# Side-chain substitutions in a nanobody against an Arm DNA-binding domain

An aspartate lies midway along a helical face of the Arm DNA-binding domain-containing protein from Flavobacteriales, its negative charge set among hydrophobic and polar neighbours. The binder is a 113-residue nanobody modelled against this face. All structures here are computer models, and every effect on binding is predicted from them, not measured.

Target sequence: MQTSKTFSIHFWLSAAKKKDDIAPLYARITVNGKRAEISLKRYLSVTYWDPIAKRAKPRTPNATALNAYLDQVYADLLECQKQLLSEFKLVTA

Starting nanobody: EVQLVESGGGVVQPGGSLRLSCVASRITVSSNVMAWYRQTPGNQRDWLATILRLGQTIYADSVKGRFTVSRDNAKNTVYLQMNSLRPEDTALYYCRDISNGYWGQGTLVTVSS

The two are predicted to dock like this:
């Protein structure tokens, strides 16, 4: 268990910014109850996204590649966790 | 050996723009998590922006909307475009390879009227 003091990463598709059924994909980072959101500069049909699994649905176009992309982004965000934590400290100071 | 060489610093008026470059050798910028930091005298280096291996970018709140990190993989170079510069942006700016812990030498940016 990572120190449960609230470092988490979630992917989500912004249906509110949808154009022609295509919506932008974001990462939400939560640190001690504070949130930051990062554009992944990727887009996906809202019907291809599983909001519970937070991944592309199986058997949709390019699902394997997109989900591998999300896994790499997740790993990279963990690698820079120290920097992300320092930014939230600066905001609260 | 690995080198990160920053350039593009200089003196600019408030509201101005600069583009910093970080040319890497012996590492590939697209294979590593790369970042920009800055430092003022007597202070620790402050993180500004990160570009992930697959090109996603993350910014500190103090620079979000004004600074843009990017890279050119063919030139093995990371950029920091700085717009709407303020006197408090005056600092020594460093490129860093976060994945391997390497730092550049820094390039000085001075924002003054």
């Amino acid at each position: 268990m990572q120190t449960s003091k609230t470092f988490s990463i979630h992917f989500w598709l912004s249906a509110a910014k949808k154009k022609d059924d295509i919506a932008p994909l974001y990462a939400r980072i939560t640190v001690n109850g504070k949130r930051a959101e990062i554009s992944l500069k990727r887009y996906l049909s809202v019907t291809y996204w599983d909001p519970i699994a937070k991944r592309a649905k199986p058997r949709t176009p390019n699902a394997t590649a997109l989900n591998a992309y999300l896994d790499q982004v997740y790993a990279d965000l963990l690698e820079c966790q120290k920097q992300l934590l320092s930014e939230f400290k600066l905001v609260t100071a | 050996e690995v080198q990160l060489v920053e350039s593009g610093g200089g003196v600019v008026q408030p509201g101005g723009s600069l583009r910093l470059s970080c040319v890497a050798s012996r590492i590939t910028v697209s294979s590593n998590v790369m970042a920009w930091y800055r430092q003022t005298p007597g202070n620790q280096r402050d993180w500004l922006a990160t570009i992930l291996r697959l090109g996603q970018t993350i910014y500190a709140d103090s620079v979000k909307g004004r600074f843009t990190v990017s890279r050119d993989n063919a030139k093995n170079t990371v950029y920091l475009q700085m717009n709407s510069l303020r006197p408090e942006d005056t600092a020594l700016y460093y490129c860093r390879d976060i994945s391997n812990g390497y730092w550049g030498q820094g390039t000085l940016v001075t924002v003054s009227s």

Numbering is sequential along each chain, not by an antibody scheme. The aspartate is target D76, on a helical stretch from Y69 to E87, with target I38, S39 and L40 alongside. Substitutions are always in the binder, and each mutant is made from the best design so far.

Mutant 1. V33->I enlarges a CDR1 residue resting on target D76, and L54->N makes polar a CDR2 residue lying against target Y69 and Q72. Relative to the starting design, the pair makes the nanobody a poorer predicted binder. No reliable pose emerges, so crowding at 33 cannot be distinguished from lost hydrophobic contact at 54.

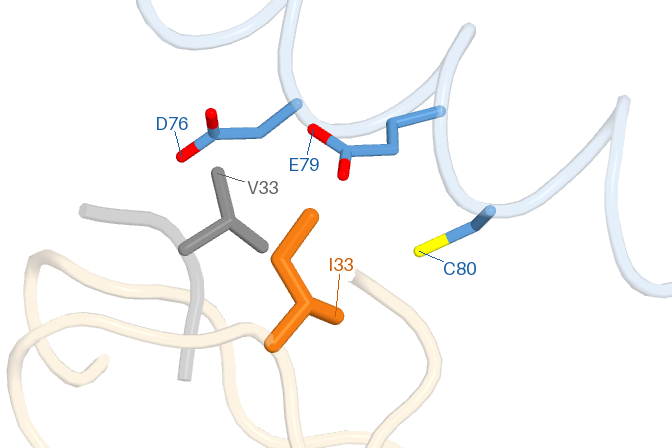
V33->I beside target D76, E79 and C80, with the old side chain gray, the new one orange and target residues blue. Throughout, dashed lines are the polar contacts of just the one model drawn; some don't hold up in repeat predictions, and the text doesn't count them.

Mutant 2. L52->P and I58->V alter CDR2, where L52 touches target D76 and L77, and I58 touches target I38 and L77. In the model, they probably impair binding severely. The complex has no dependable pose; both replacements are smaller and may leave the hydrophobic surface around L77 poorly covered.

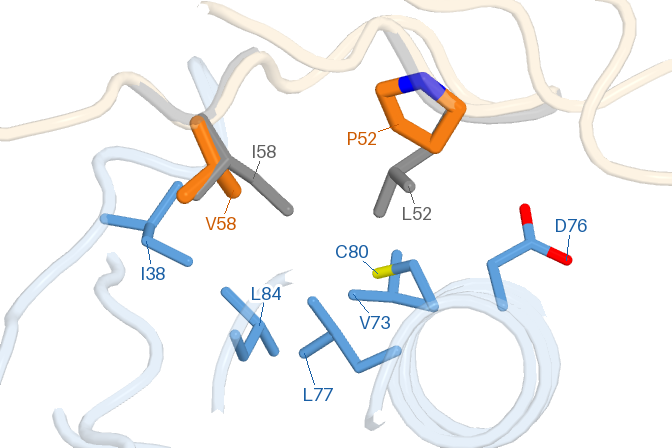
L52->P and I58->V, overlaid on the earlier pose, near target I38, D76 and L77.

Mutant 3. L52->V shortens the leucine on target D76 and L77, while S99->L removes a CDR3 hydrogen bond to target E79. The predicted outcome for engagement of the target is a large loss. The binder cannot be placed confidently. Valine may lack leucine's reach, and leucine cannot replace a hydroxyl.

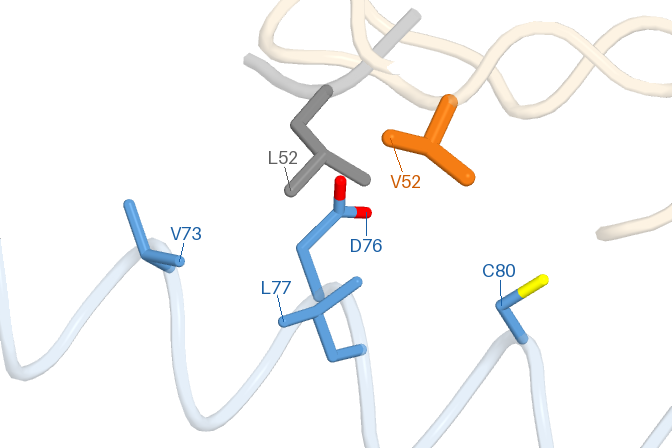
L52->V near target V73, D76, L77 and C80.

Mutant 4. L54->P replaces the leucine against target Y69 and Q72, and Q56->I replaces a glutamine that hydrogen-bonds to Y69 and touches target V73. With these substitutions, predicted affinity rises. P54 keeps the leucine's partners, while I56 lies against target L40 and Y69. Proline may stiffen the loop, and isoleucine plausibly suits this hydrophobic patch, though their contributions are not separated. Both are carried forward.

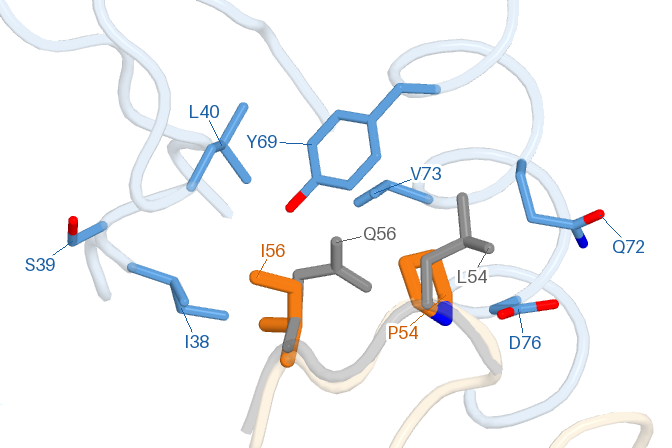
L54->P and Q56->I near target L40, Y69, Q72 and V73.

Mutant 5. V33->F puts a ring in place of the valine on target D76, and P54->L restores leucine beside target Y69 and Q72. Relative to mutant 4, this is predicted to be a poorer binder. F33 reaches on to target E79 and C80, and L54 shifts from Y69 toward V73 and D76. Despite gains elsewhere, I56 leaves target L40 and S99 loses its bond to E79, suggesting that added bulk displaces the binder.

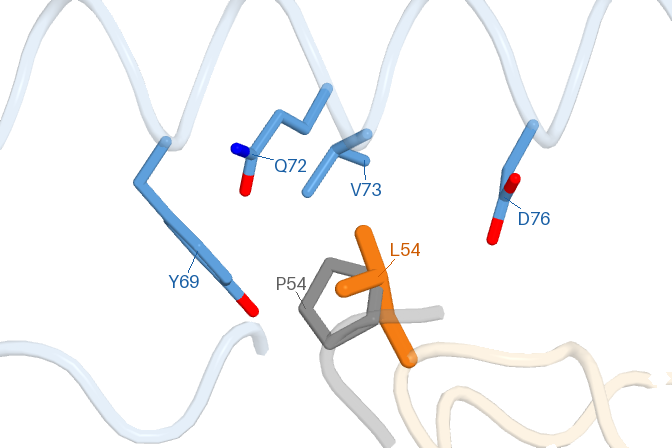
P54->L near target Y69, Q72, V73 and D76.

Mutant 6. P54->H changes the proline against target Y69 and Q72, and R96->T shortens a CDR3 arginine that grazes target Q83. The pair probably impairs binding in the model. H54 keeps the same partners, T96 has no lasting contact, and binder T50 leaves target C80. These small changes do not clearly explain the result.

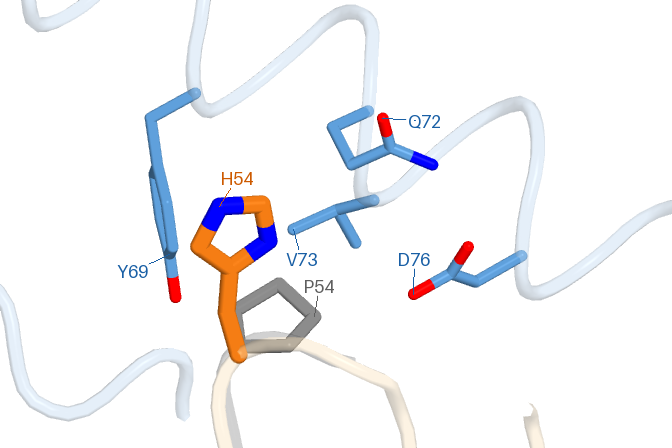
P54->H near target Y69, Q72, V73 and D76.

Mutant 7. R53->Y removes a CDR2 arginine that forms salt bridges with target D76 and E79, and Y59->N alters a residue with no persistent target contact. The computed outcome for engagement is a large loss. No trustworthy pose is found. Lost charge pairing is the likelier cause, since tyrosine is neutral.

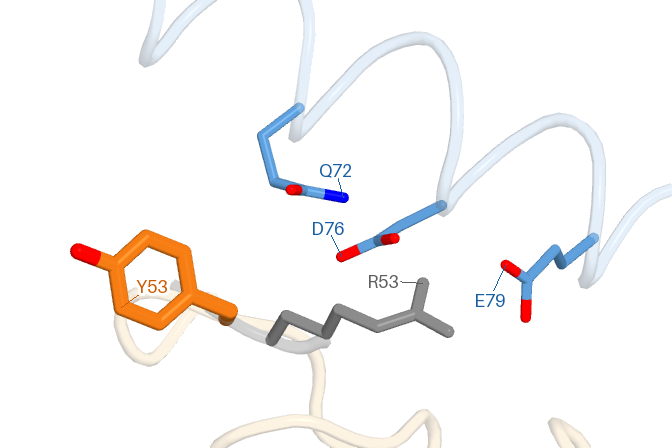
R53->Y, overlaid on the earlier pose, near target Q72, D76 and E79.

Mutant 8. L52->K puts a charge where leucine meets target D76 and L77, and Y59->T again changes the noncontacting tyrosine. With these substitutions, predicted affinity falls sharply, and the pose is unresolved. Although D76 is acidic, position 52 seems to need leucine's hydrophobic shape more than a positive charge.

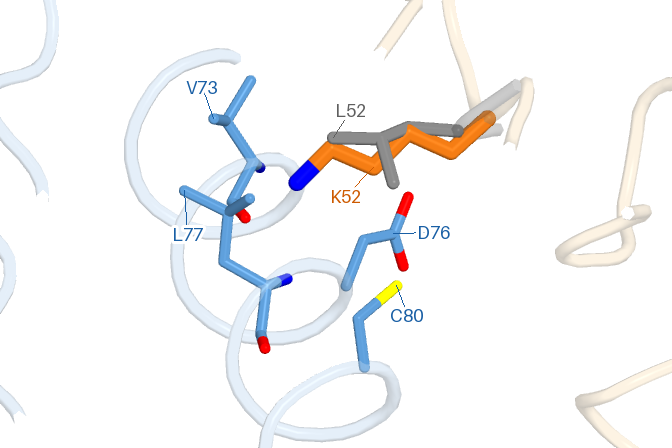
L52->K, overlaid on the earlier pose, near target V73, D76, L77 and C80.

Mutant 9. I56->Q returns glutamine to the position against target L40 and Y69, and I98->T changes a CDR3 residue that brushes target E79 and Q83. Relative to the best design so far, the mutant is a poorer predicted binder. Q56 hydrogen-bonds to Y69 and the L40 backbone, T98 rests on Q83, and binder T50 leaves target C80. The new bonds may not repay the cost of taking an amide out of water.

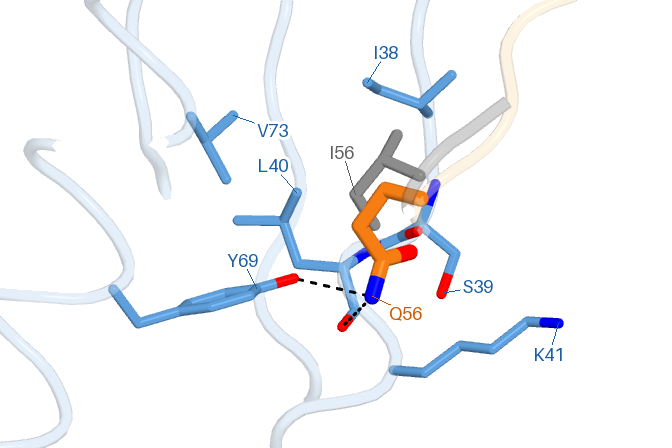
I56->Q near target I38, L40, Y69 and V73.

Mutant 10. V33->M lengthens the residue on target D76, and I98->T again replaces the isoleucine skimming target E79 and Q83. The modelled pair probably impairs binding. M33 extends to E79 and C80, T98 makes a backbone-mediated hydrogen bond with Q83, and binder D61 pairs with target K34. As with F33, however, S99 loses its bond to E79, which suggests limited room at 33.

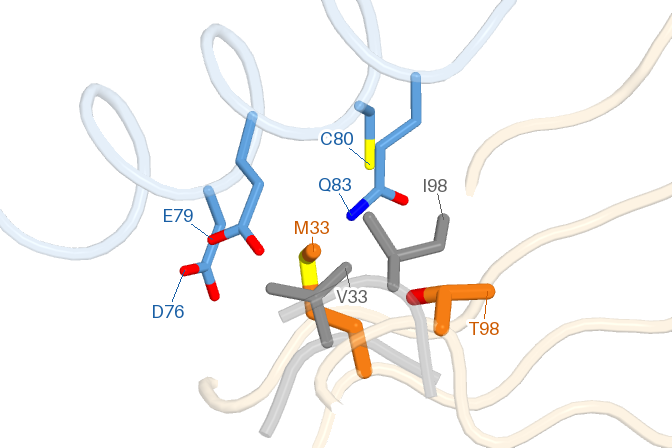
V33->M and I98->T near target D76, E79, C80 and Q83.

Mutant 11. I56->R and I58->T replace the isoleucines that cover target L40 and Y69, and target I38, respectively. The predicted outcome for engagement is a large loss. No credible pose remains, plausibly because charged and polar groups match this hydrophobic patch poorly.

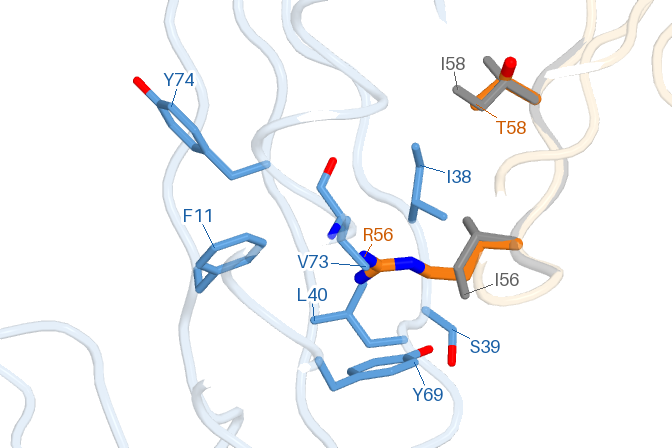
I56->R and I58->T, overlaid on the earlier pose, near target I38, L40 and Y69.

Mutant 12. Y59->F removes a hydroxyl with no steady target partner, and S99->V removes the one bonded to target E79. With this pair, computed affinity falls. F59 just reaches target A93, and V99 only grazes E79. Binder Y37 gains a hydrogen bond to target E87, which apparently does not make up for the serine's.

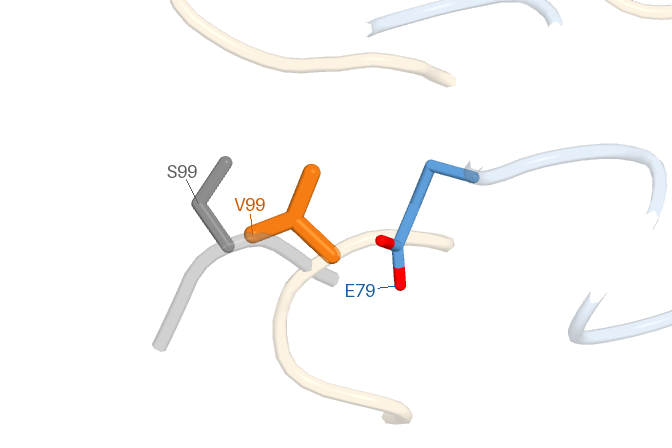
S99->V beside target E79.

Mutant 13. R53->L removes the charge paired with target D76 and E79, and I58->V trims the residue on target I38. Relative to the best design so far, this is predicted to be a much poorer binder. Its pose is uncertain. Either substitution could be responsible, since one gives up salt bridges and the other hydrophobic reach.

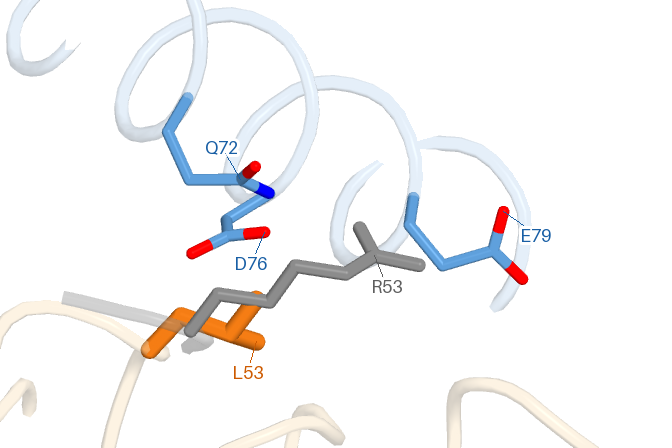
R53->L near target Q72, D76 and E79.

Mutant 14. R53->Y again replaces the arginine bridging target D76 and E79, now with P54->I beside target Y69 and Q72. By prediction, the pair probably impairs binding greatly. Again no firm pose appears. That this recurs with different accompanying substitutions points to the arginine's importance.

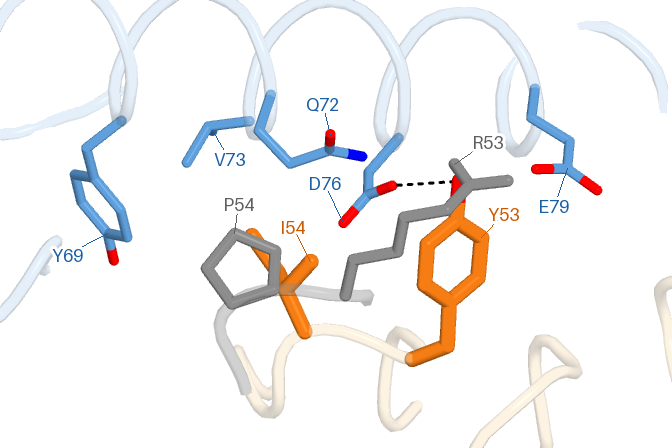
R53->Y and P54->I near target Y69, Q72, D76 and E79.

Mutant 15. P54->N changes the proline on target Y69 and Q72, and S99->R replaces the serine bonded to target E79. The modelled outcome for engagement is a large loss. N54 hydrogen-bonds to Y69 but leaves Q72. R99 scarcely meets E79, and binder R53 loses its salt bridge there, so the added arginine may disturb the existing one.

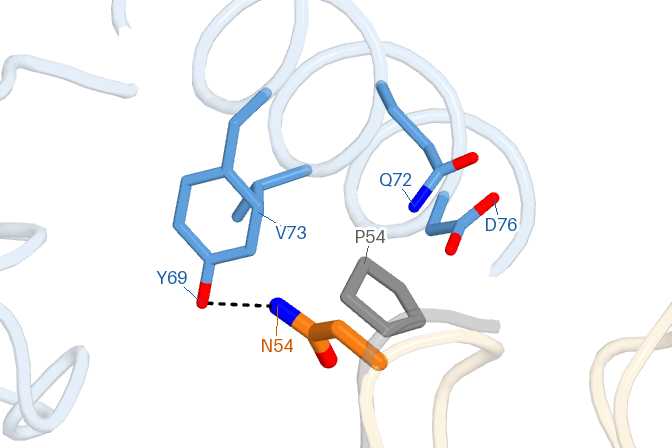
P54->N near target Y69, Q72, V73 and D76.

Mutant 16. R96->S and I98->T shrink CDR3 residues that lightly touch target Q83 and, in the case of I98, E79. With these substitutions, predicted affinity rises. S96 has no stable contact, but T98 hydrogen-bonds to Q83, as does binder T50, which leaves target C80. T98 also appears in the lower-ranked mutants 9 and 10, so context matters; removing the arginine may give Q83 room to meet the hydroxyls. Both substitutions are carried forward.

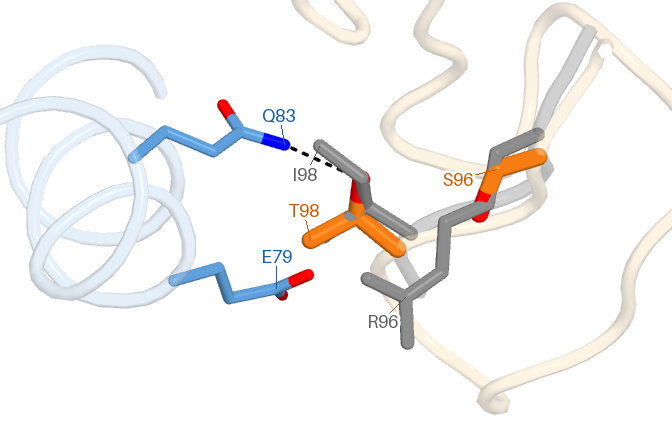
R96->S and I98->T near target E79 and Q83.

Mutant 17. T50->I removes a CDR2 hydroxyl bonded to target Q83, and P54->I replaces the proline against target Y69 and Q72. Relative to mutant 16, the pair makes a poorer predicted binder. I50 touches target C80 and Q83, and I54 adds target V73, but T98 also loses its bond to Q83 and I58 leaves C80. The extra hydrophobic contact seems a poor trade for the polar network.

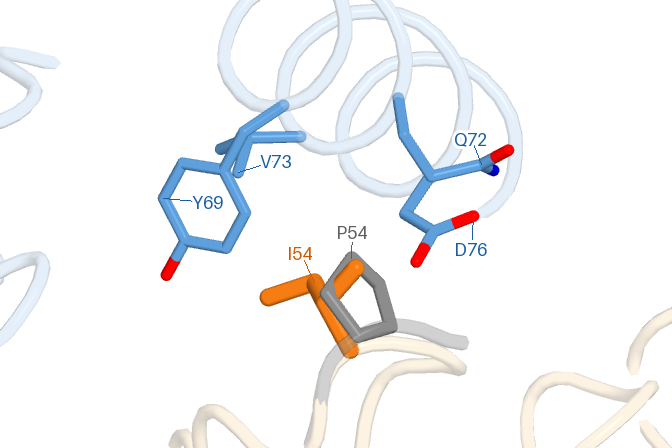
P54->I near target Y69, Q72, V73 and D76.

The best design overall is mutant 16, carrying L54->P, Q56->I, R96->S and I98->T. Its predicted binding is far better than that of the starting design, although the modelled interface is only moderately certain.

Final nanobody: EVQLVESGGGVVQPGGSLRLSCVASRITVSSNVMAWYRQTPGNQRDWLATILRPGITIYADSVKGRFTVSRDNAKNTVYLQMNSLRPEDTALYYCSDTSNGYWGQGTLVTVSS

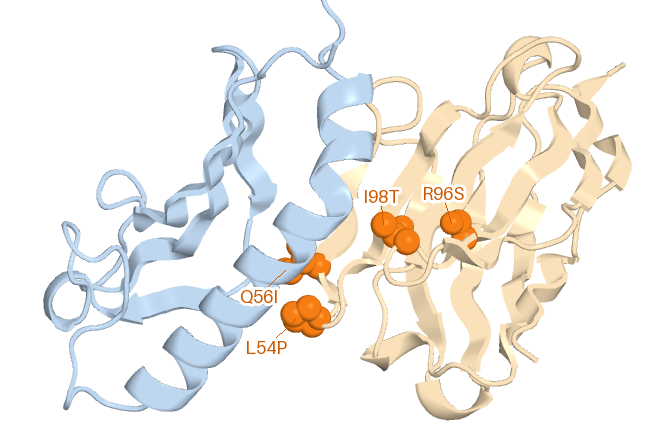
The whole final complex, with the target pale blue, the binder pale orange and side chains that differ from the start as orange spheres.

Because substitutions come in pairs, the preference at any one position is an inference. At the centre of the site, the predictions favor binder R53 pairing with target D76 and E79, leucine at 52 covering L77, a small valine at 33 and serine at 99 bonding to E79. Toward target I38, L40, Y69 and V73, they favor isoleucines at binder 56 and 58, with proline at 54 against Y69 and Q72. Around target Q83, they favor hydroxyls from binder Y37, T50 and T98, with a small serine at 96.

The predictions argue against neutral residues at 53, shorter or charged ones at 52, extra bulk at 33, polar groups at 56 and 58, and loss of the hydroxyls at 50 and 99. They favor matching each part of this surface chemically over simply adding contacts.